Tuning an antibody against a bacterial cold-shock protein

The target is a bacterial cold-shock protein: MMTGTVKFWNADKGYGFLVGDNGIDYFCHVKGLNGYSQGFKELEKEQKVEFKIEIQSDGRNRAVDVLVTG

The starting antibody Fv, with its heavy chain (HC) and light chain (LC) each numbered sequentially: VH: QVQLVQSGGGVVQPRRSLRLSCAASGFTFSDSFMHWVRQAPGKGLEWVAVILDDPDEKYYADSVKGRFTVSRDNSKNTLYLQMNSLRAEDTSVYYCARDSFLDDDDDGDGGYLYTWGQGTLVTVSS VL: QPVLTQPPSASGSPGQRVTISCSGSSSYGGNYVVNWYQQLPGTAPKLLIYSNNKRPSGVPDRFSGSKSGTSASLAISGLQSEDEAVYYCAAWDSRLFLTIVFGGGTKLTVL

Backbone model:
């Protein structure tokens, strides 16, 4: 489980980037938000988040199970 | 047909300014991330800047921060690079390029530059 | 600081297979993605391989890419004189996902 903040969020396109407390940027698709199956969730710049890192089949990683904590 | 056509290069003296333009056609420009990449004579490629589909989201190489400004005018389908306080080491061919990020059917599989402009030479010479 | 290292040159004879390496520094935070560009003399770079091993439309299948750990490789089989060019690997900066790092380039000579 990684902690970090929302670097920016594009609600129209359903994506954004999170900066982990380790200083690394992680791509976040709206489908990676906790509660996506309950409806669409939005993030806002500078929100605090918890998330897991999922390694994609091409070797990229992204934030998944993203939960707003503050 | 996807195309990037560049203009605005030339010879300038140090500490002067120059604005490069990159006109886009054949794709939805407002949905694209756009990059500037430069190449000094006889040297390799150096990434310069990116501007996202959100025009307020811009990122720069350390070598140009505070001197260069990337911008876009979505009504004219045009990408710009404003280069201020030019130095001899800024002499390069400057390329604009379209990032594949947010193309159809992707879930963040971008970060490669499929479409490139033809390049514009900027020479900074005293 | 992330770095992609390529040999400065490579050579091969027509019809042969040549391999160009690209090594990422260990500061790459694991799972970086490598793209390859071909630059013919006097022209803009052209995307040759993306997402480690995928070819865009119009790129012959004699060009292939692979990646294992921090090492990536471009292979060219059936080498032709028109393959003489500079080849660049590129990846996102491991610390700043939205920025791009290029390798130094490999000049391929066909003998």
């Amino acid at each position: 489980m990684m902690t970090g903040t929302v670097k920016f969020w594009n609600a129209d396109k359903g994506y954004g980037f999170l900066v982990g407390d380790n200083g690394i940027d992680y791509f976040c698709h709206v489908k990676g938000l906790n509660g996506y199956s309950q409806g669409f969730k939005e993030l806002e710049k500078e929100q605090k988040v918890e998330f897991k890192i999922e390694i994609q089949s091409d070797g990229r990683n992204r934030a998944v199970d993203v939960l707003v904590t503050g | 047909q996807v195309q990037l056509v560049q203009s605005g290069g030339g010879v300038v003296q140090p500490r002067r300014s120059l604005r490069l333009s990159c006109a886009a056609s054949g794709f939805t420009f407002s949905d694209s991330f756009m990059h500037w990449v430069r190449q000094a004579p006889g040297k390799g490629l150096e990434w310069v800047a990116v501007i996202l589909d959100d025009p307020d989201e811009k990122y720069y190489a350390d070598s140009v921060k505070g001197r260069f400004t990337v911008s876009r005018d979505n009504s004219k389908n045009t990408l710009y690079l404003q280069m201020n306080s030019l130095r001899a080491e800024d002499t390069s061919v400057y390329y604009c390029a379209r990032d594949s990020f947010l193309d159809d059917d992707d879930d963040g599989d971008g970060g490669y530059l499929y479409t490139w402009g033809q390049g514009t030479l900027v020479t900074v010479s005293s | 600081q992330p770095v992609l290292t390529q040999p400065p040159s490579a050579s091969g004879s027509p019809g042969q297979r040549v391999t160009i390496s690209c090594s990422g520094s260990s500061s790459y935070g694991g799972n970086y993605v490598v793209n390859w560009y071909q630059q013919l003399p006097g022209t803009a770079p052209k995307l040759l391989i993306y997402s480690n091993n995928k070819r865009p439309s119009g790129v012959p299948d004699r060009f292939s890419g692979s990646k294992s750990g921090t090492s990536a490789s471009l292979a060219i089989s059936g080498l032709q004189s028109e393959d003489e060019a500079v080849y660049y690997c590129a990846a996102w900066d491991s610390r700043l996902f939205l920025t791009i790092v290029f390798g130094g380039g490999t000049k391929l000579t066909v003998l």

However plausible, the structures and binding effects described here are computed, not measured.

1. What happens on changing HC aspartate 107 to tyrosine in CDR-H3 and LC asparagine 31 to tyrosine in CDR-L1? The aspartate's backbone hydrogen-bonds to the target's Arg62, and the asparagine rests against its Ile55. Result: The pair is predicted to strengthen binding greatly and becomes the current lead. In a shifted pose, HC Tyr107 packs against the target's Tyr15, Phe27 and His29 and hydrogen-bonds to its Lys13 backbone, while LC Tyr31 stays on Ile55. An aromatic ring plausibly suits that ring-rich patch, though neither replacement is tested alone.

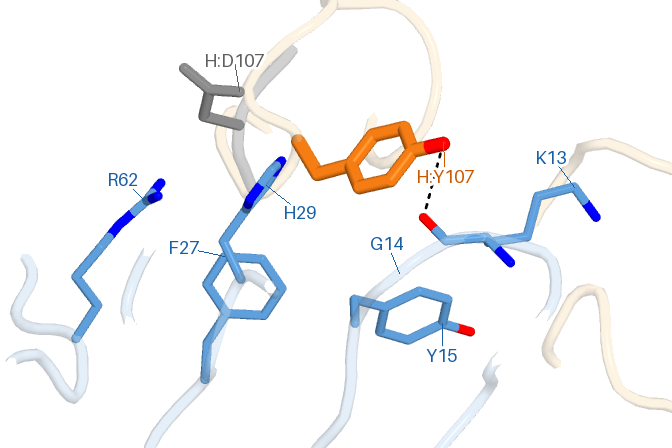
HC aspartate 107 (old, gray) to tyrosine (new, orange), with target Lys13, Tyr15, Phe27, His29 and Arg62 in blue. In every panel, a dashed line is a polar contact in that particular model; only those that persist from model to model count as bonds in the text.

2. How does HC aspartate 53 to isoleucine fare in CDR-H2? The aspartate forms a salt bridge with the target's Lys13 and hydrogen bonds with its Asn10 and Tyr15. Result: Predicted binding is essentially unchanged, and the current lead stays. The isoleucine packs against Lys13, and HC Asp54 picks up the bond to Asn10, which may offset the lost polar contacts.

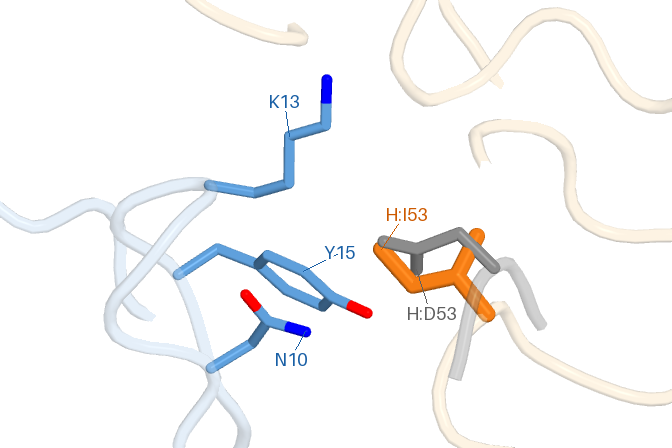
HC aspartate 53 to isoleucine, with target Asn10, Lys13 and Tyr15.

3. What about HC glutamate 57 to tyrosine, in CDR-H2, with HC tyrosine 107 to tryptophan? The glutamate lies against the target's Phe8, and the tyrosine occupies the aromatic patch. Result: This variant underperforms badly in silico and is dropped. HC Tyr57 still meets Phe8, and HC Trp107 keeps the aromatic contacts but loses the hydrogen bond to the target's Lys13 backbone. The missing hydroxyl may matter, though either replacement could be responsible.

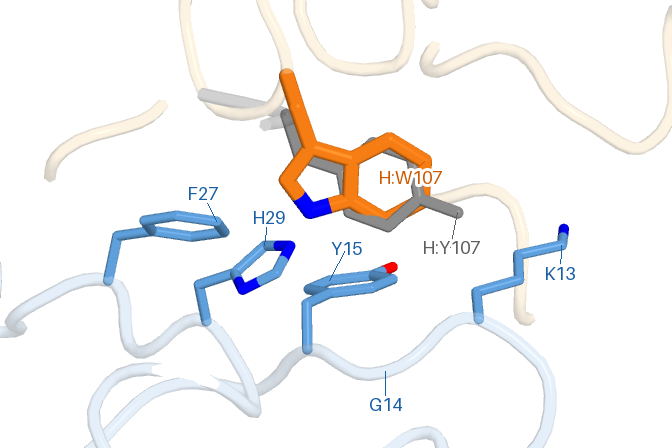
HC tyrosine 107 to tryptophan, with target Lys13, Tyr15, Phe27 and His29.

4. What comes of HC proline 55 to glycine (CDR-H2), LC tyrosine 32 to phenylalanine (CDR-L1) and LC leucine 96 to arginine (CDR-L3)? Only the tyrosine reaches the target, grazing Asp58, Gly59 and Arg60. Result: The trio is computed to be favorable and joins the current lead. HC Gly55 makes no lasting contact, while LC Phe32 and LC Arg96 just brush the target's Asp58 and Asp25, respectively. Elsewhere, HC Ser30 and HC Asp53 gain contacts with its Lys13, and LC Tyr31 with its Asn61, so the benefit may be indirect.

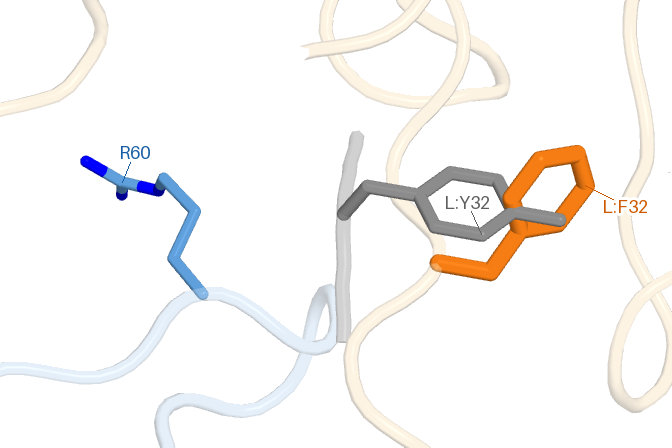
LC tyrosine 32 to phenylalanine, with target Arg60.

5. What does HC tyrosine 107 to isoleucine do alone? The tyrosine packs against the target's Tyr15, Phe27 and His29 and hydrogen-bonds with its Lys13 and Arg62. Result: The replacement is predicted to weaken binding sharply and is not kept. Isoleucine retains only Tyr15 and Phe27, and the backbone bond from HC Asp105 to His29 also disappears. Hydrophobicity alone seems insufficient here without tyrosine's reach and hydroxyl.

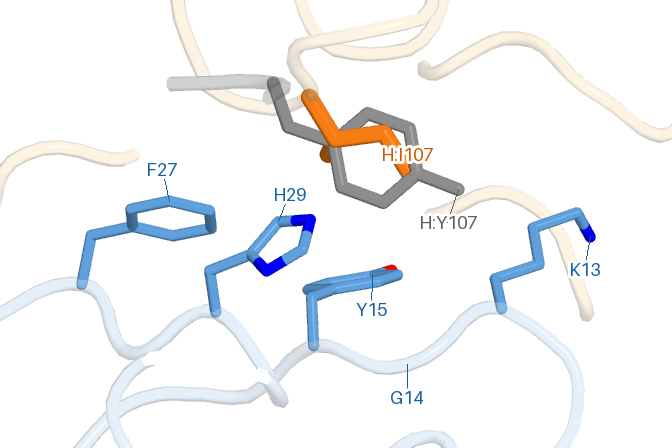
HC tyrosine 107 to isoleucine, with target Lys13, Tyr15, Phe27 and His29.

6. How does CDR-H3 respond to HC aspartate 106 to glutamate, tyrosine 107 to tryptophan and aspartate 109 to phenylalanine? HC Asp106 bonds through its backbone to the target's Arg62, HC Tyr107 covers the aromatic patch, and HC Asp109 pairs with the target's Arg60 near its like-charged Asp58. Result: The set is computed to be highly unfavorable and is discarded. The glutamate loses contact, the tryptophan keeps only a backbone bond to Arg62, and the phenylalanine trades the salt bridge for packing and a backbone bond with Arg60. Leaving the aromatic patch is probably part of the cost.

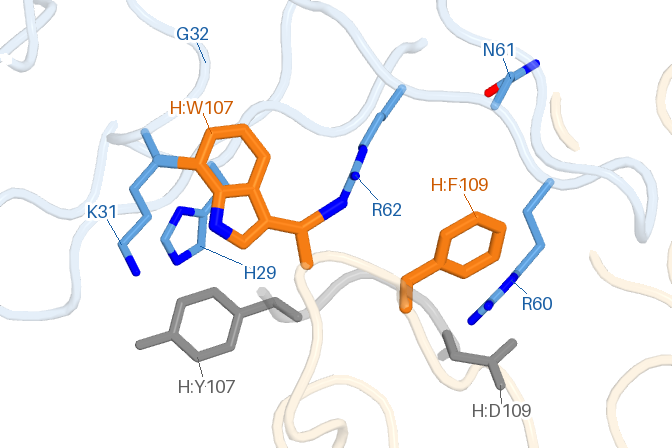
HC tyrosine 107 to tryptophan and aspartate 109 to phenylalanine, old binder overlaid on the new pose, with target His29, Arg60 and Arg62.

7. What follows from HC tyrosine 107 to asparagine with LC phenylalanine 97 to tryptophan in CDR-L3? The tyrosine sits on the aromatic patch, and the phenylalanine on the target's Phe17. Result: The pair falls far behind in silico, leaving the current lead in place. The pose shifts, and LC Trp97 spreads across the target's Phe17, Asp25, Tyr26, Phe27 and Arg60, but HC Asn107 holds only a backbone bond to its Arg62. The broader LC contact apparently cannot make up for the HC losses.

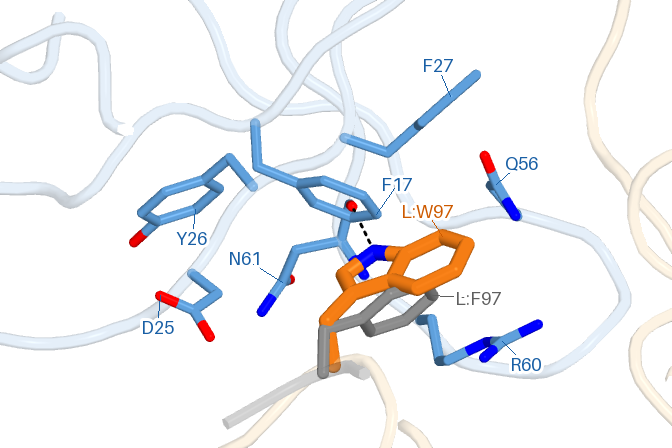
LC phenylalanine 97 to tryptophan, with target Phe17, Asp25, Tyr26, Phe27 and Arg60.

8. What about HC aspartate 53 to glutamine, phenylalanine 101 to isoleucine (CDR-H3) and aspartate 106 to serine? The originals engage the target's Asn10, Lys13 and Tyr15, its Phe27, and its Arg62, respectively. Result: A large drop in binding is predicted, and none is kept. The glutamine still meets Lys13 and Tyr15 without a salt bridge, the isoleucine trades Phe27 for Arg60, and the serine loses contact. The shifted pose also breaks HC Tyr107's bond to Lys13, so the damage may be spread over several sites.

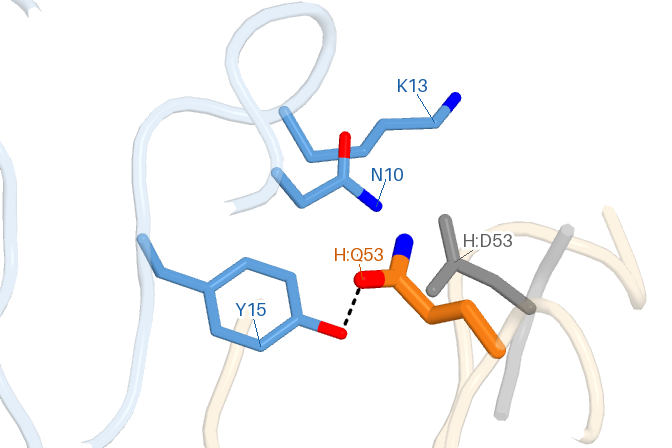
HC aspartate 53 to glutamine, with target Asn10, Lys13 and Tyr15.

9. What is the effect of LC phenylalanine 32 to leucine with LC leucine 98 to arginine in CDR-L3? The old residues lightly touch the target's Asp58 and Phe17, respectively. Result: The combination is computed to be strongly unfavorable and is set aside. Neither new residue holds a contact, and LC Tyr31 leaves the target's Asn61. Such small changes do not explain so large a loss.

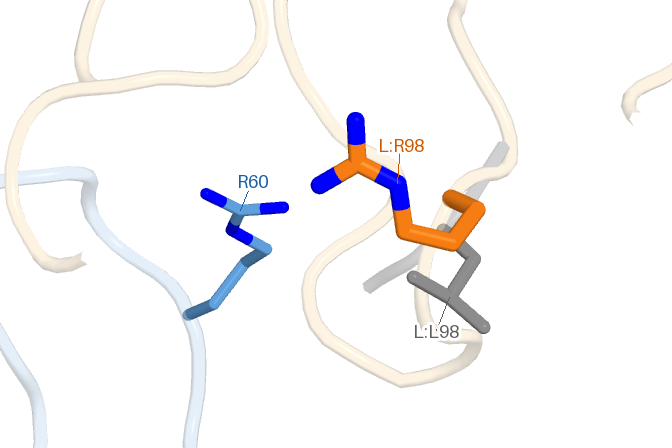
LC leucine 98 to arginine, old binder overlaid on the new pose, with target Arg60.

10. How do HC leucine 102 to glutamine (CDR-H3), HC tyrosine 107 to leucine and LC phenylalanine 32 to tyrosine fare? Both HC residues pack against the target's Tyr15, and the phenylalanine skims its Asp58. Result: The design underperforms by a wide margin in silico and is dropped. HC Gln102 loses contact, HC Leu107 only grazes the target's Arg62, and LC Tyr32 remains peripheral. Stripping two partners from Tyr15 is a likely cause.

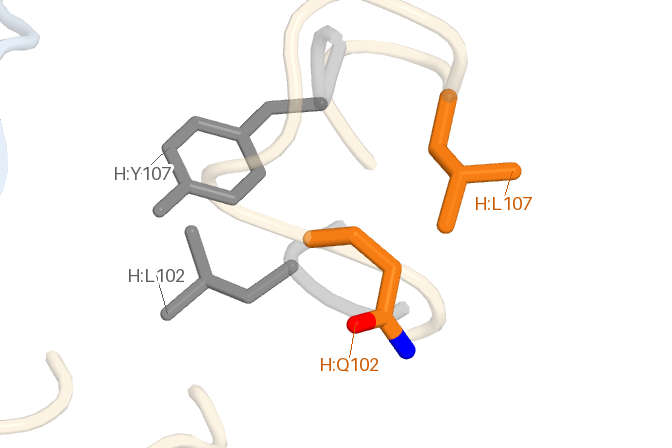
HC tyrosine 107 to leucine and leucine 102 to glutamine, old binder overlaid on the new pose.

11. What about HC aspartate 53 to histidine with LC phenylalanine 32 to tyrosine? The aspartate bonds with the target's Asn10, Lys13 and Tyr15, while the phenylalanine brushes its Asp58. Result: These replacements are predicted to weaken binding, so the current lead stands. The histidine packs against Lys13 and Tyr15, HC Asp54 takes over Asn10, and the tyrosine grazes Asp58 and Gly59. Since isoleucine shed the same salt bridge harmlessly, contacts lost by HC Ser30, LC Tyr31 and LC Val33 may matter more.

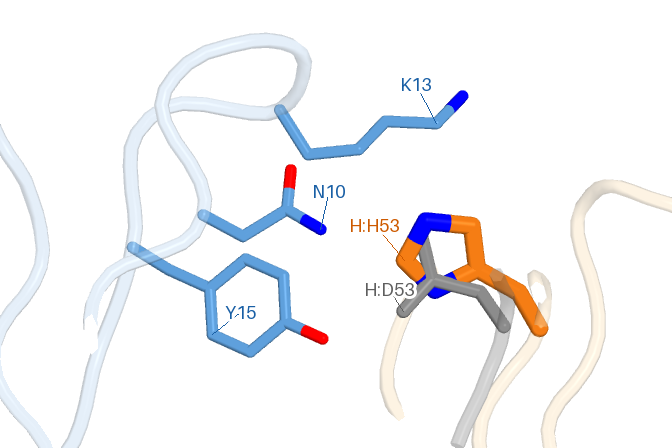
HC aspartate 53 to histidine, with target Asn10, Lys13 and Tyr15.

12. What does LC serine 94 to proline do in CDR-L3? The serine only skims the target's Ile24. Result: The variant outperforms the current lead in silico and replaces it. The proline just brushes Ile24 and Asn61, but HC Phe101, LC Trp92 and LC Phe97 gain packing on the target's Arg60, Asp58 and Phe27, respectively. HC Asp109 also escapes Asp58's like charge. Proline may stiffen the loop in a shape that seats its neighbors better.

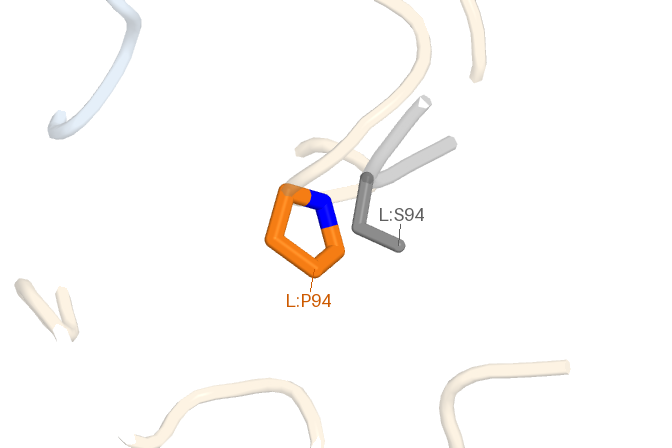
LC serine 94 to proline.

13. What happens with HC serine 30 to alanine in CDR-H1? The serine's backbone hydrogen-bonds to the target's Lys13. Result: The computed effect is neutral, and the serine stays. Alanine makes the same backbone bond, suggesting that the hydroxyl is dispensable.

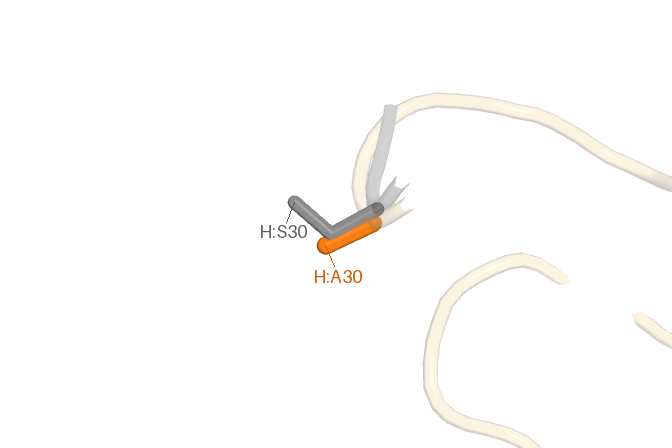
HC serine 30 to alanine.

14. How about HC tyrosine 59 to arginine (CDR-H2), leucine 102 to glycine and aspartate 106 to glutamate? These contact the target's Lys7, Tyr15 and Arg62, respectively. Result: Predicted binding weakens greatly, and the set is discarded. The arginine gains a salt bridge with the target's Asp25 but sits near positively charged Lys7, while the glycine and glutamate lose contact. Repulsion and lost packing could both contribute.

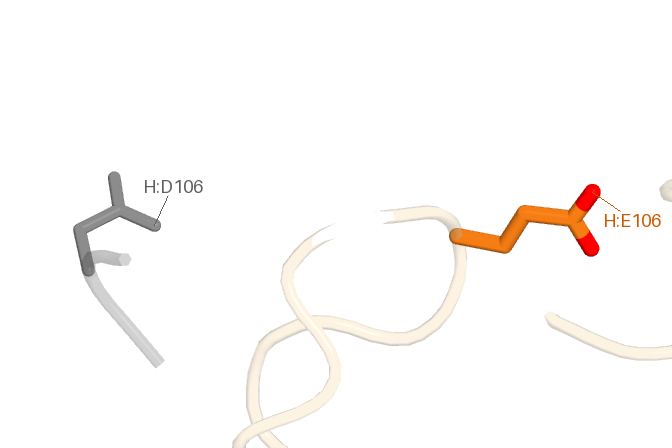
HC aspartate 106 to glutamate, old binder overlaid on the new pose.

15. What comes of HC tyrosine 59 to lysine, HC aspartate 105 to asparagine (CDR-H3) and LC proline 94 to histidine? The tyrosine packs against the target's Lys7, the aspartate's backbone bonds to its His29, and the proline grazes its Ile24 and Asn61. Result: The trio is computed to be very unfavorable and is not kept. The lysine pairs with the target's Asp25 but crowds Lys7's charge, and the asparagine hardly reaches His29. The histidine gains a backbone bond to Asn61, yet LC Arg95 and LC Phe97 lose hydrogen bonds, perhaps because the loop relaxes without proline.

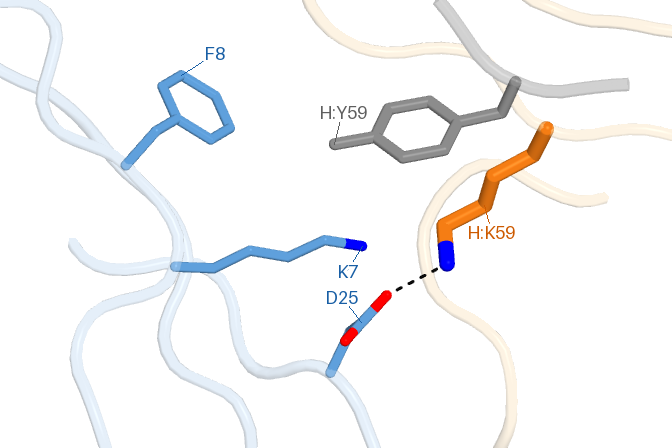
HC tyrosine 59 to lysine, with target Lys7, Phe8 and Asp25.

The best design, from trial 12, far outperforms the start in silico. It carries HC Gly55 and Tyr107 with LC Tyr31, Phe32, Pro94 and Arg96: VH: QVQLVQSGGGVVQPRRSLRLSCAASGFTFSDSFMHWVRQAPGKGLEWVAVILDDGDEKYYADSVKGRFTVSRDNSKNTLYLQMNSLRAEDTSVYYCARDSFLDDDDYGDGGYLYTWGQGTLVTVSS VL: QPVLTQPPSASGSPGQRVTISCSGSSSYGGYFVVNWYQQLPGTAPKLLIYSNNKRPSGVPDRFSGSKSGTSASLAISGLQSEDEAVYYCAAWDPRRFLTIVFGGGTKLTVL

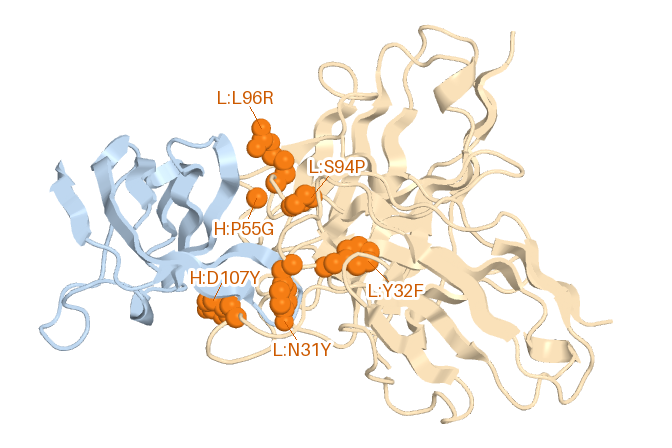
The final complex, target pale blue and binder pale orange, with side chains that differ from the start as orange spheres.

The predictions favor covering the target's exposed aromatic strands with rings and hydrophobic side chains. The clearest preference is tyrosine at HC 107, spanning the target's Tyr15, Phe27 and His29 while bonding to its Lys13 backbone. Around it, HC Phe33 and Leu102 cover Tyr15, HC Phe101 and LC Phe97 share Phe27, and LC Phe97 and Leu98 meet Phe17.

At the edges, the modelled interface pairs HC Asp31 and Asp53 with the target's Lys13, although isoleucine is tolerated at HC 53. HC Asp105 and Asp106 supply backbone bonds to its His29 and Arg62. LC Tyr31 and Trp92 rest against its Ile55 and Arg60, respectively, and proline is favored at LC 94.

The predictions argue against replacing HC Tyr107. More tentatively, since these replacements come only in combinations, they discourage a positive charge at HC 59 beside the target's Lys7, arginine at LC 98, and giving up HC Leu102 or Asp106.